Target, an NYN domain-containing protein from Hyphomicrobiales: MSEMQEETEPLRAAVYIDGFNLYHPVREMGEPFLKWCNLWRLSELLCAPQALSLRRVVFCTAMPLHKPDSLARHRLFNNAQVASGVDVIEGHYIYNDEIGRYSEKQSDINVALSLIIDGTDDLYDWAYLVSADSDQAATARVFKERFPQKKLAVVAPPNRKPPDKTMPYADLHFSISRDQIERTLLPNFVPTKDGRFVRRPAEYDPPNWWLPPDQRPKRKR

Starting minibinder, 67 residues: MTRKQFDELAKLLDKFSTFLKKYGGFDDDELEKFFKFHFKNAKSPEEFEKFLKKLEKKLEKKLKKKK

Predicted starting complex, target first:
């Protein structure tokens, strides 16, 4: 038998993003260009301190079928994420007769289902739950009961803290920083498989003074 | 297209977009037409990437000579 040592494979990670929960804190930062984020690259940065092999990124969102302009932007964003390797799961806004308006459904349920199903299928060693929704404490509790040998990271959107109710079940917790998003933006033109491009919506253009971090001289301020 | 190919092509497109806007006076509509035309004419994403790299080198050479 050979005496050579084999390098061990890094542990596996998967990242599960509640798109509705992430969207509002990013919008509240007041810098619209930060919405045009490469979620696969962001997830790589989130996993990097644990030196994990990223196996899947799931982005759970809702499509506003009743708002044509918003729908078009959501389609562009989702197409860019699919091109980047992200699995996008769409829920729908459903008309609620009791309140007479459309309400978002299913993004939080799709996050929980995807995370638990993938754990049952042994896709990962670490799951990263990206949400500040305290109702995800139930998901985190089920995770620990079902997968005692797997690890859970609870990750809050920018300017939010991981919910106190999830803390008993989190092996790691932190918040996404502005710098992490700024370093992982999608380009103006995102290539897709069909020899086509997703063009960044003009609403997400960076300011004229902004340069990608890897193209900057030393920054003053 | 593999993830690695996507990443390399996306980086190159971003650099070239910045260059053409700054030094070529392109707006976004002109950039889109330029990329669509040359991507369609390339036989593969690899050939399109090679084309952009060659063009980038030529333009950088020209800029060095002028300034």
């Amino acid at each position: 038998m050979s005496e050579m040592q084999e390098e061990t494979e890094p542990l596996r990670a998967a990242v599960y993003i509640d798109g509705f929960n992430l969207y509002h804190p990013v919008r509240e930062m007041g810098e619209p260009f930060l919405k045009w984020c490469n979620l696969w690259r962001l997830s790589e940065l989130l996993c990097a301190p644990q030196a994990l092999s990223l196996r899947r990124v799931v982005f759970c969102t809702a499509m506003p079928l009743h708002k044509p302009d918003s729908l078009a932007r959501h389609r562009l964003f989702n197409n860019a994420q699919v091109a980047s390797g992200v699995d996008v799961i769409e829920g729908h806004y459903i008309y609620n007769d009791e309140i007479g308006r459309y309400s978002e459904k299913q993004s939080d349920i799709n996050v929980a289902l995807s995370l638990i199903i993938d754990g049952t299928d042994d896709l990962y060693d670490w799951a990263y739950l990206v949400s500040a929704d305290s109702d995800q404490a139930a998901t985190a509790r089920v995770f620990k009961e079902r997968f005692p040998q797997k690890k859970l990271a609870v990750v809050a959107p920018p300017n939010r803290k991981p919910p106190d109710k999830t803390m008993p079940y989190a092996d790691l917790h932190f918040s996404i920083s502005r710098d992490q998003i700024e370093r992982t933006l999608l380009p103006n033109f995102v290539p897709t498989k069909d020899g086509r491009f997703v063009r960044r919506p003009a609403e997400y253009d960076p300011p004229n003074w902004w340069l990608p971090p890897d193209q900057r001289p030393k920054r003053k301020r | 297209m593999t993830r690695k190919q996507f990443d390399e092509l996306a980086k190159l497109l971003d650099k070239f977009s910045t260059f053409l806007k700054k030094y070529g006076g392109f707006d976004d509509d002109e950039l889109e037409k330029f990329f669509k035309f040359h991507f369609k004419n390339a036989k593969s994403p690899e050939e399109f990437e090679k084309f952009l790299k060659k063009l980038e080198k030529k333009l950088e050479k020209k800029l060095k000579k002028k300034k």

The site centres on two target strands, which carry Phe189, Pro191, Phe197 and Arg199, and the loops around them. The binder's first helix lies over Pro191 and reaches a helical patch formed by target Trp40, Arg41, Ala83 and Ser84. Its second helix covers the two phenylalanines and pairs acidic side chains with Arg199, while its third touches Phe197.

Every structure and binding outcome here comes from computation, not experiment. Each design is compared with the baseline, the best design so far.

## Design 1

Binder Phe6, in helix 1, packs against target Ala83, Ser84, Val190 and Pro191. Phe39, in helix 2, rests on target Gly195 and Phe197. If we introduce F6L and F39H, should we expect the binder to improve?

Prediction: No, expect no meaningful change. Leu6 keeps target Pro191 and trades its other partners for Thr192 and Lys193. His39 keeps its packing and hydrogen-bonds to the Gly195 backbone. Neither position seems to require phenylalanine, but the baseline stays.

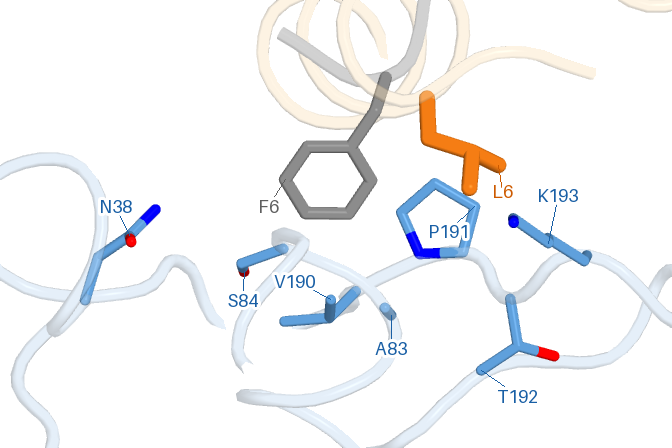
F6L near target Ala83, Ser84 and Pro191, with the old side chain gray, the new one orange and target residues blue. Throughout, dashed lines are the polar contacts of just the one model drawn; only those that persist from model to model count as bonds in the text.

## Design 2

In binder helix 2, Asp29 forms a salt bridge with target Arg199, and Phe35 lies against target Phe189 and Phe197. What's the likely effect of D29E with F35I?

Prediction: Likely a large loss in binding. No reliable bound arrangement emerges. Isoleucine may cover the two rings poorly, or the longer glutamate may misplace its charge; the pair cannot tell us which.

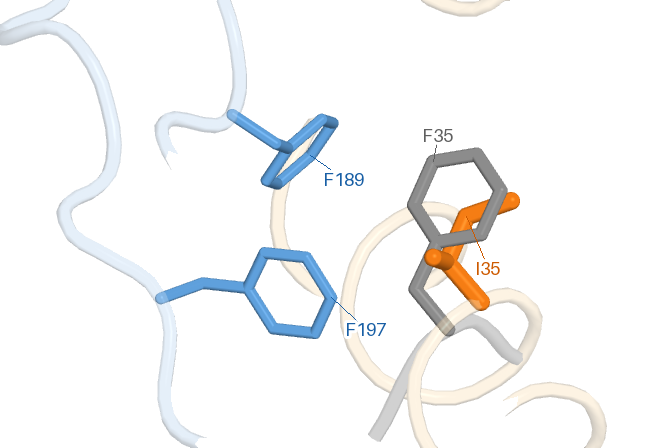
F35I beside target Phe189 and Phe197.

## Design 3

Binder Phe6 still spans target Ala83, Ser84, Val190 and Pro191. If F6M goes in alone, is the complex more or less stable?

Prediction: About equally stable. Met6 packs on target Pro191 and Thr192, much as leucine did. A flexible hydrophobic side chain apparently serves as well as the ring, and the baseline is unchanged.

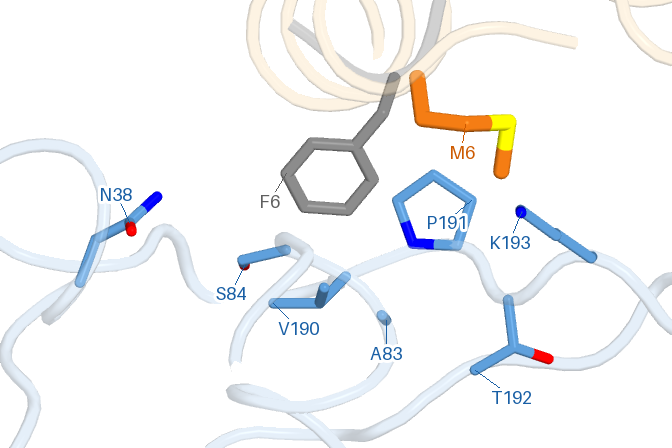
F6M near target Ala83, Ser84, Pro191 and Thr192.

## Design 4

Binder Ser17, in helix 1, only grazes target Phe189, and Glu56, in helix 3, has no lasting target contact. Is this binder improved by S17H and E56L?

Prediction: It appears so, and both mutations enter the baseline. His17 packs against target Asn188 and hydrogen-bonds to it, while Leu56 stays off the interface. Binder Arg3 also gains a salt bridge to target Glu44, and binder Thr18 a hydrogen bond to target Gln215. Histidine's longer reach is a plausible cause, though Leu56 could help through the binder's own fold.

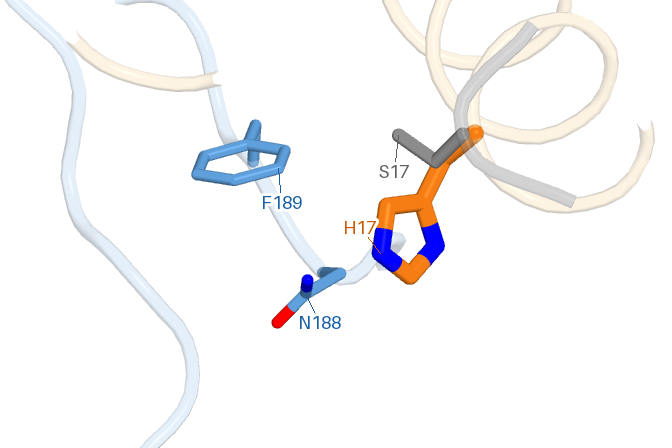
S17H beside target Asn188 and Phe189.

## Design 5

Binder Glu32, in helix 2, packs on target Phe189 and forms a salt bridge with Arg199. Is the E32N variant a stronger binder than the baseline?

Prediction: No, far weaker. The model cannot place it on the target with confidence. Asparagine is shorter and neutral, so losing the charge pair is the likely reason.

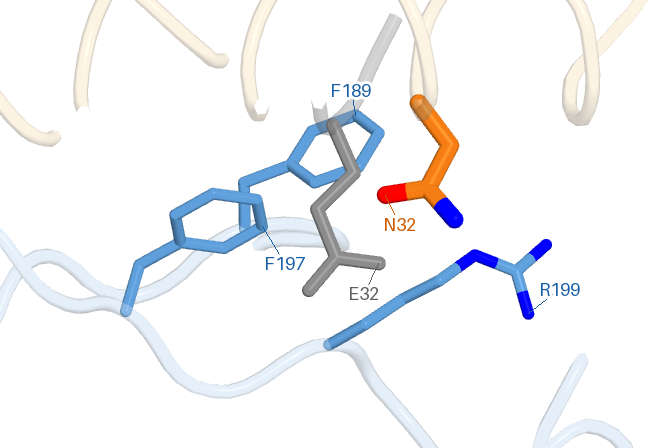
E32N near target Phe189, Phe197 and Arg199.

## Design 6

Binder Leu31, in helix 2, also leans on target Phe189. Should we expect L31Y to improve the binder?

Prediction: No, expect a steep decline. Tyr31 still packs on Phe189, and binder Phe39 even picks up target Arg196, so the contacts do not explain the loss. The larger, more polar ring may fit poorly here.

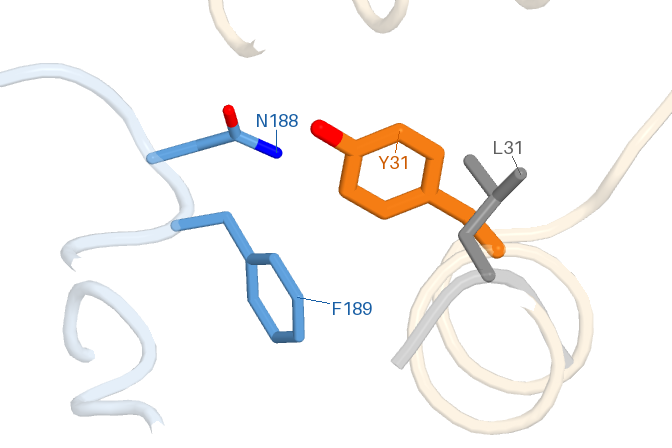
L31Y beside target Asn188 and Phe189.

## Design 7

In the baseline, binder Ala10 in helix 1 touches target Pro187, and Phe39 touches target Pro191, Gly195 and Phe197. What's the likely effect of A10L with F39L?

Prediction: Likely a gain in binding, so both are carried forward. Leu10 extends across target Pro187, Val190 and Pro191, while Leu39 keeps Gly195 and Phe197. The salt bridge from binder Arg3 to target Glu44 disappears. Better filling of the nonpolar surface around the prolines may outweigh that loss, although neither mutation is tested alone.

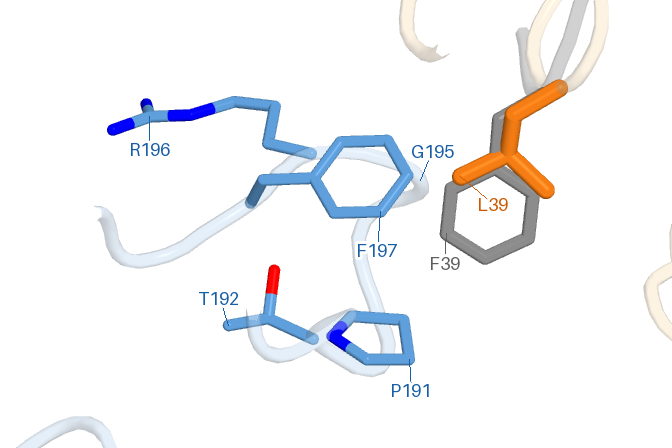
F39L near target Pro191, Gly195 and Phe197.

## Design 8

Binder Phe6 now contacts target Ala83, Ser84 and Pro191, while Phe35 bridges target Phe189 and Phe197. With F6Q and F35I, is the complex more or less stable?

Prediction: Much less stable. No trustworthy complex is modelled. Glutamine brings a polar amide to a largely nonpolar contact, and isoleucine removes an aromatic ring. Either could be responsible.

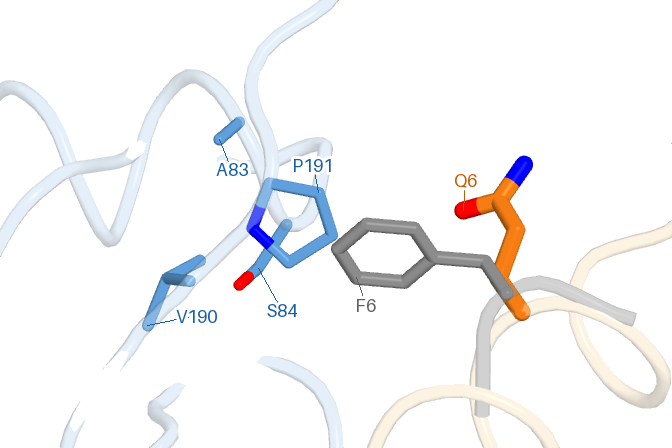
F6Q overlaid on the baseline's pose, near target Ala83, Ser84, Val190 and Pro191.

## Design 9

Binder Phe48, in helix 3, packs on target Phe197. Is the binder improved by F48V?

Prediction: It appears so, and Val48 joins the baseline. It touches target Gly195 as well as Phe197. Binder Leu13 gains target Pro187, and binder Asp14 gains target Pro212 and a backbone hydrogen bond with Gln215, though Leu10 lets go of target Val190. The smaller side chain may allow the helices to settle more comfortably on the site.

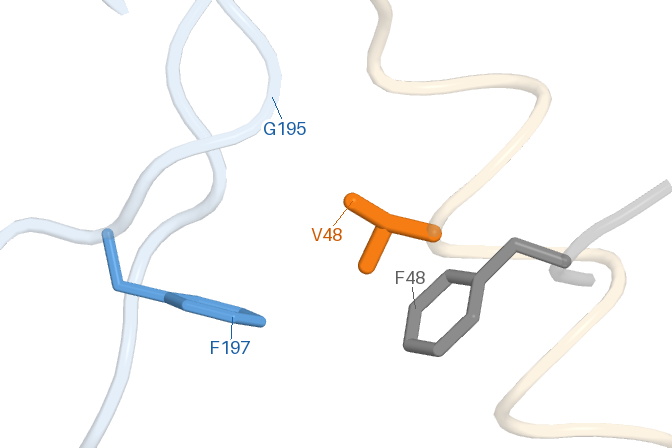
F48V beside target Gly195 and Phe197.

## Design 10

Binder Leu13, in helix 1, sits against target Pro187, Pro191 and Phe197. Lys43, in a binder loop, only brushes target Lys193, Asp194 and Gly195. Does the variant with L13K and K43R bind more strongly than the baseline?

Prediction: No, far more weakly, with no dependable docking position. Placing a charge among nonpolar rings at position 13 is the likelier cause, since K43R keeps its charge at the margin, but the two are not separated.

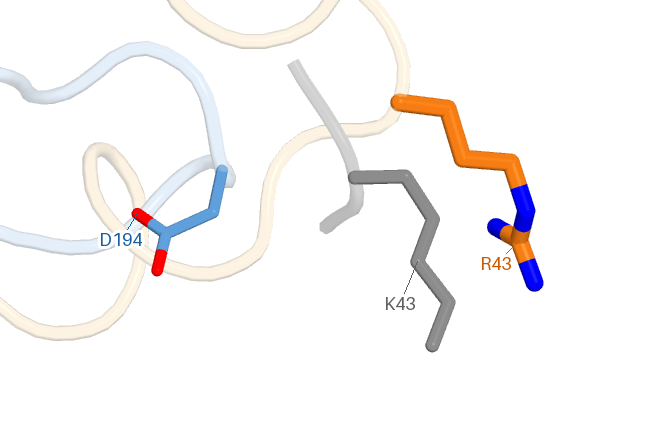
K43R overlaid on the baseline's pose, near target Asp194.

## Design 11

Binder Leu13 remains against target Pro187, Pro191 and Phe197. If we introduce L13F, should we expect an improvement?

Prediction: No, expect a decline. Phe13 exchanges target Pro187 for Phe189, and neighbouring binder Asp14 loses its contacts with target Pro212 and Gln215. The ring is suitably hydrophobic, but its bulk may shift helix 1.

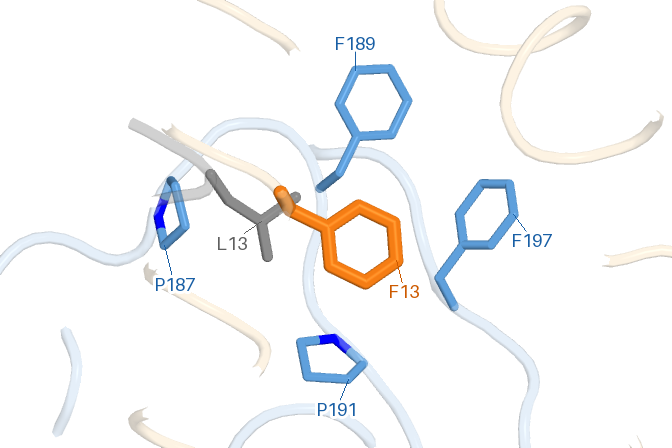
L13F among target Pro187, Phe189, Pro191 and Phe197.

## Design 12

Binder Glu32 still meets target Phe189 and Arg199, in a baseline that has changed since design 5. What's the likely effect of E32N now?

Prediction: Likely a large loss in binding again. This time a complex is modelled, in which Asn32 keeps Phe189 but has no salt bridge, and helix 1 gives up some contacts. Packing alone apparently cannot replace the charge pair.

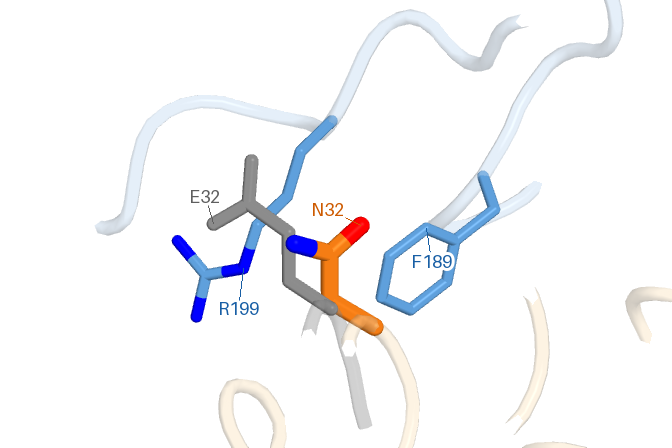
E32N beside target Phe189 and Arg199.

## Design 13

Binder Phe6 lies on target Ala83, Ser84 and Pro191. If F6D goes in, is the complex more or less stable?

Prediction: Much less stable, and no convincing bound structure is found. Since leucine and methionine were tolerated earlier, this position probably needs a hydrophobic side chain. A short, charged aspartate would cover little surface and be costly to shield from water.

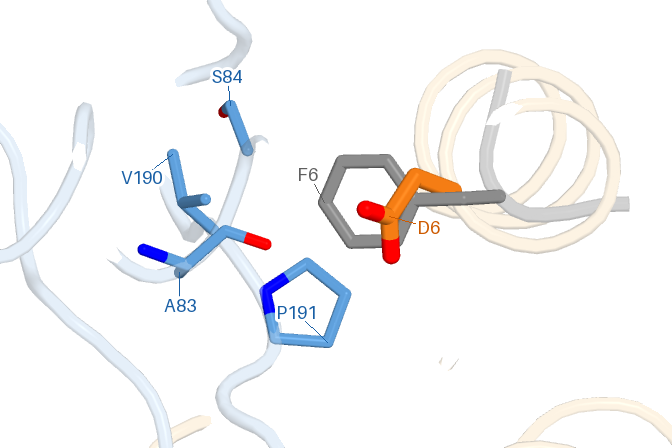
F6D overlaid on the baseline's pose, near target Ala83, Ser84, Val190 and Pro191.

## Design 14

Binder Thr18, in helix 1, packs against target Gln215 and hydrogen-bonds to it. Is the binder improved by T18L?

Prediction: It appears so, and Leu18 is kept in the baseline. It cannot make the side-chain hydrogen bond, but it packs on target Leu211 as well as Gln215. Binder Lys11 and Lys15 also come to rest on target Asp214 and Gln215, respectively. Broader packing along this loop seems worth more than an exposed polar bond.

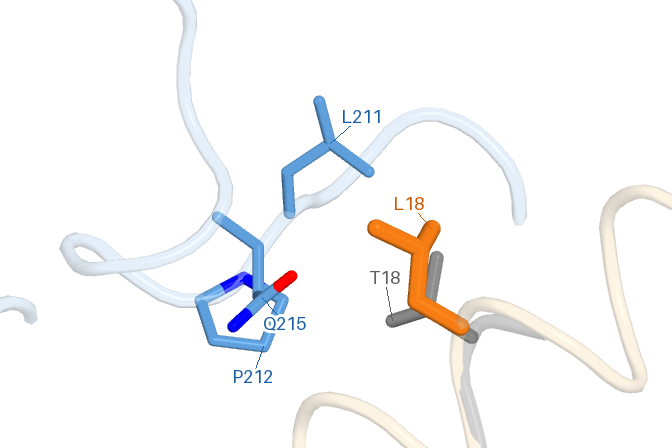
T18L near target Leu211, Pro212 and Gln215.

## Design 15

Binder Lys21, in helix 1, only skims target Pro207 and Asn208, and Lys36, in helix 2, now has no persistent target contact. Is the variant with K21R and K36E a stronger binder than the baseline?

Prediction: No, far weaker. Glu36 packs on target Phe197, but Arg21 comes close to the similarly charged target Arg200. Helix 1 also loses contacts with target Pro187, Pro212 and Asp214. Repulsion may contribute, though the charge reversal at position 36 cannot be ruled out.

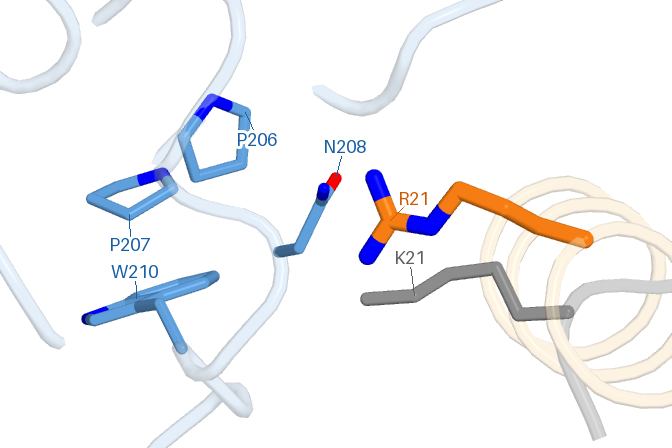
K21R near target Pro206, Pro207, Asn208 and Trp210.

## Design 16

Binder Leu13 still touches target Pro187, Pro191 and Phe197. With Leu18 now in the baseline, should we expect L13F to improve the binder?

Prediction: No, expect a sharp decline. Phe13 again swaps target Pro187 for Phe189. Binder His17 loses its hydrogen bond to target Asn188, and Leu39 comes off target Phe197. As before, the ring seems to disturb its neighbours' fit.

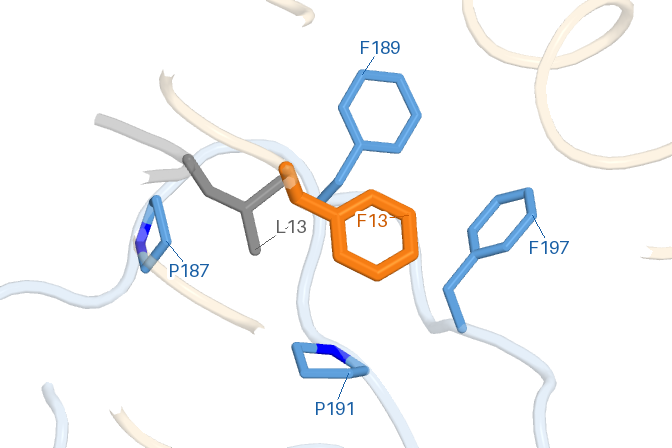
L13F among target Pro187, Phe189, Pro191 and Phe197.

## Design 17

Binder Phe35 rests on target Phe189 and Phe197, and Lys40, in the loop after helix 2, makes a backbone hydrogen bond with target Arg196. What's the likely effect of F35I with K40N?

Prediction: Likely a major loss in binding. Ile35 reaches only Phe189, Asn40 merely grazes target Gly195, and binder Leu13 slips off target Pro187 and Phe197. Every design containing F35I fares badly, which suggests the ring matters, although that mutation always has a companion.

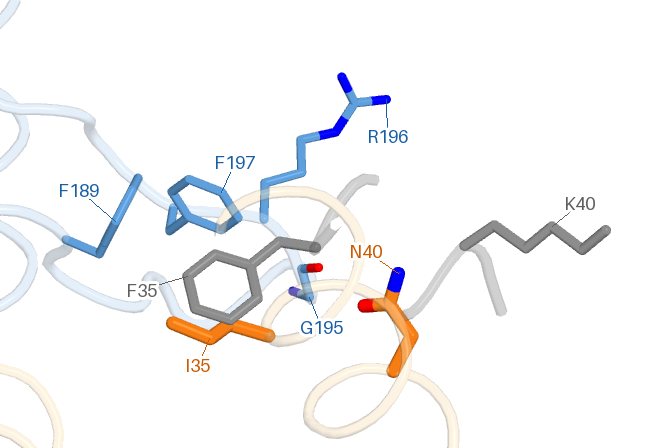
F35I and K40N near target Phe189, Gly195, Arg196 and Phe197.

## Design 18

In binder helix 1, Arg3 packs on target Trp40 and hydrogen-bonds to the backbone of target Ser84, while His17 packs on and hydrogen-bonds to target Asn188. With R3Y and H17Q, is the complex more or less stable?

Prediction: Much less stable. Tyr3 packs on target Trp40 and Gly85 without the hydrogen bond, and Gln17 hardly reaches target Asn188 or Phe189. Losing polar anchors at both ends of this contact may loosen the helix, but their shares are unknown.

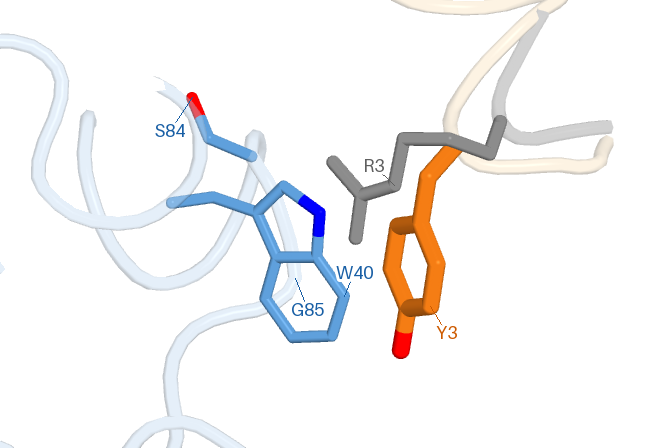
R3Y near target Trp40, Ser84 and Gly85.

## What the target wants

The best design overall is design 14, which carries A10L, S17H, T18L, F39L, F48V and E56L. It is predicted to bind far better than the starting binder, with a confidently modelled interface.

Final sequence: MTRKQFDELLKLLDKFHLFLKKYGGFDDDELEKFFKFHLKNAKSPEEVEKFLKKLLKKLEKKLKKKK

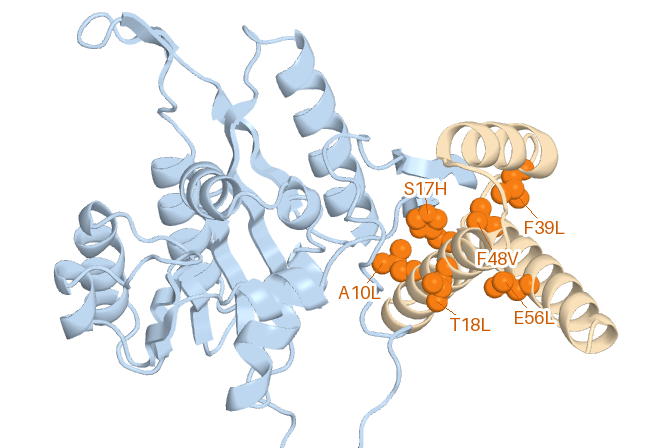
The final complex, with the target pale blue, the binder pale orange and side chains that differ from the start as orange spheres.

The predictions favor a closely fitted hydrophobic face over target Pro187, Phe189, Pro191 and Phe197. Binder position 6 accepts phenylalanine, leucine or methionine. Positions 13 and 31 prefer leucine to the aromatics tried, and position 48 prefers valine to phenylalanine. Leu18 usefully extends the face to target Leu211. Leu10, Leu39 and Phe35 are also favored, on evidence from paired mutations.

Around this core, the best-supported polar contact is the salt bridge from binder Glu32 to target Arg199. The predictions also favor keeping Asp29 beside that arginine, His17 against target Asn188, Arg3 at target Trp40 and Ser84, and the backbone bond from Lys40 to target Arg196, though none is tested alone.

They argue against neutralizing position 32, putting aspartate at 6 or crowding 13 and 31 with rings. Less certainly, they also argue against glutamine at 6, lysine at 13, isoleucine at 35 and an arginine next to target Arg200.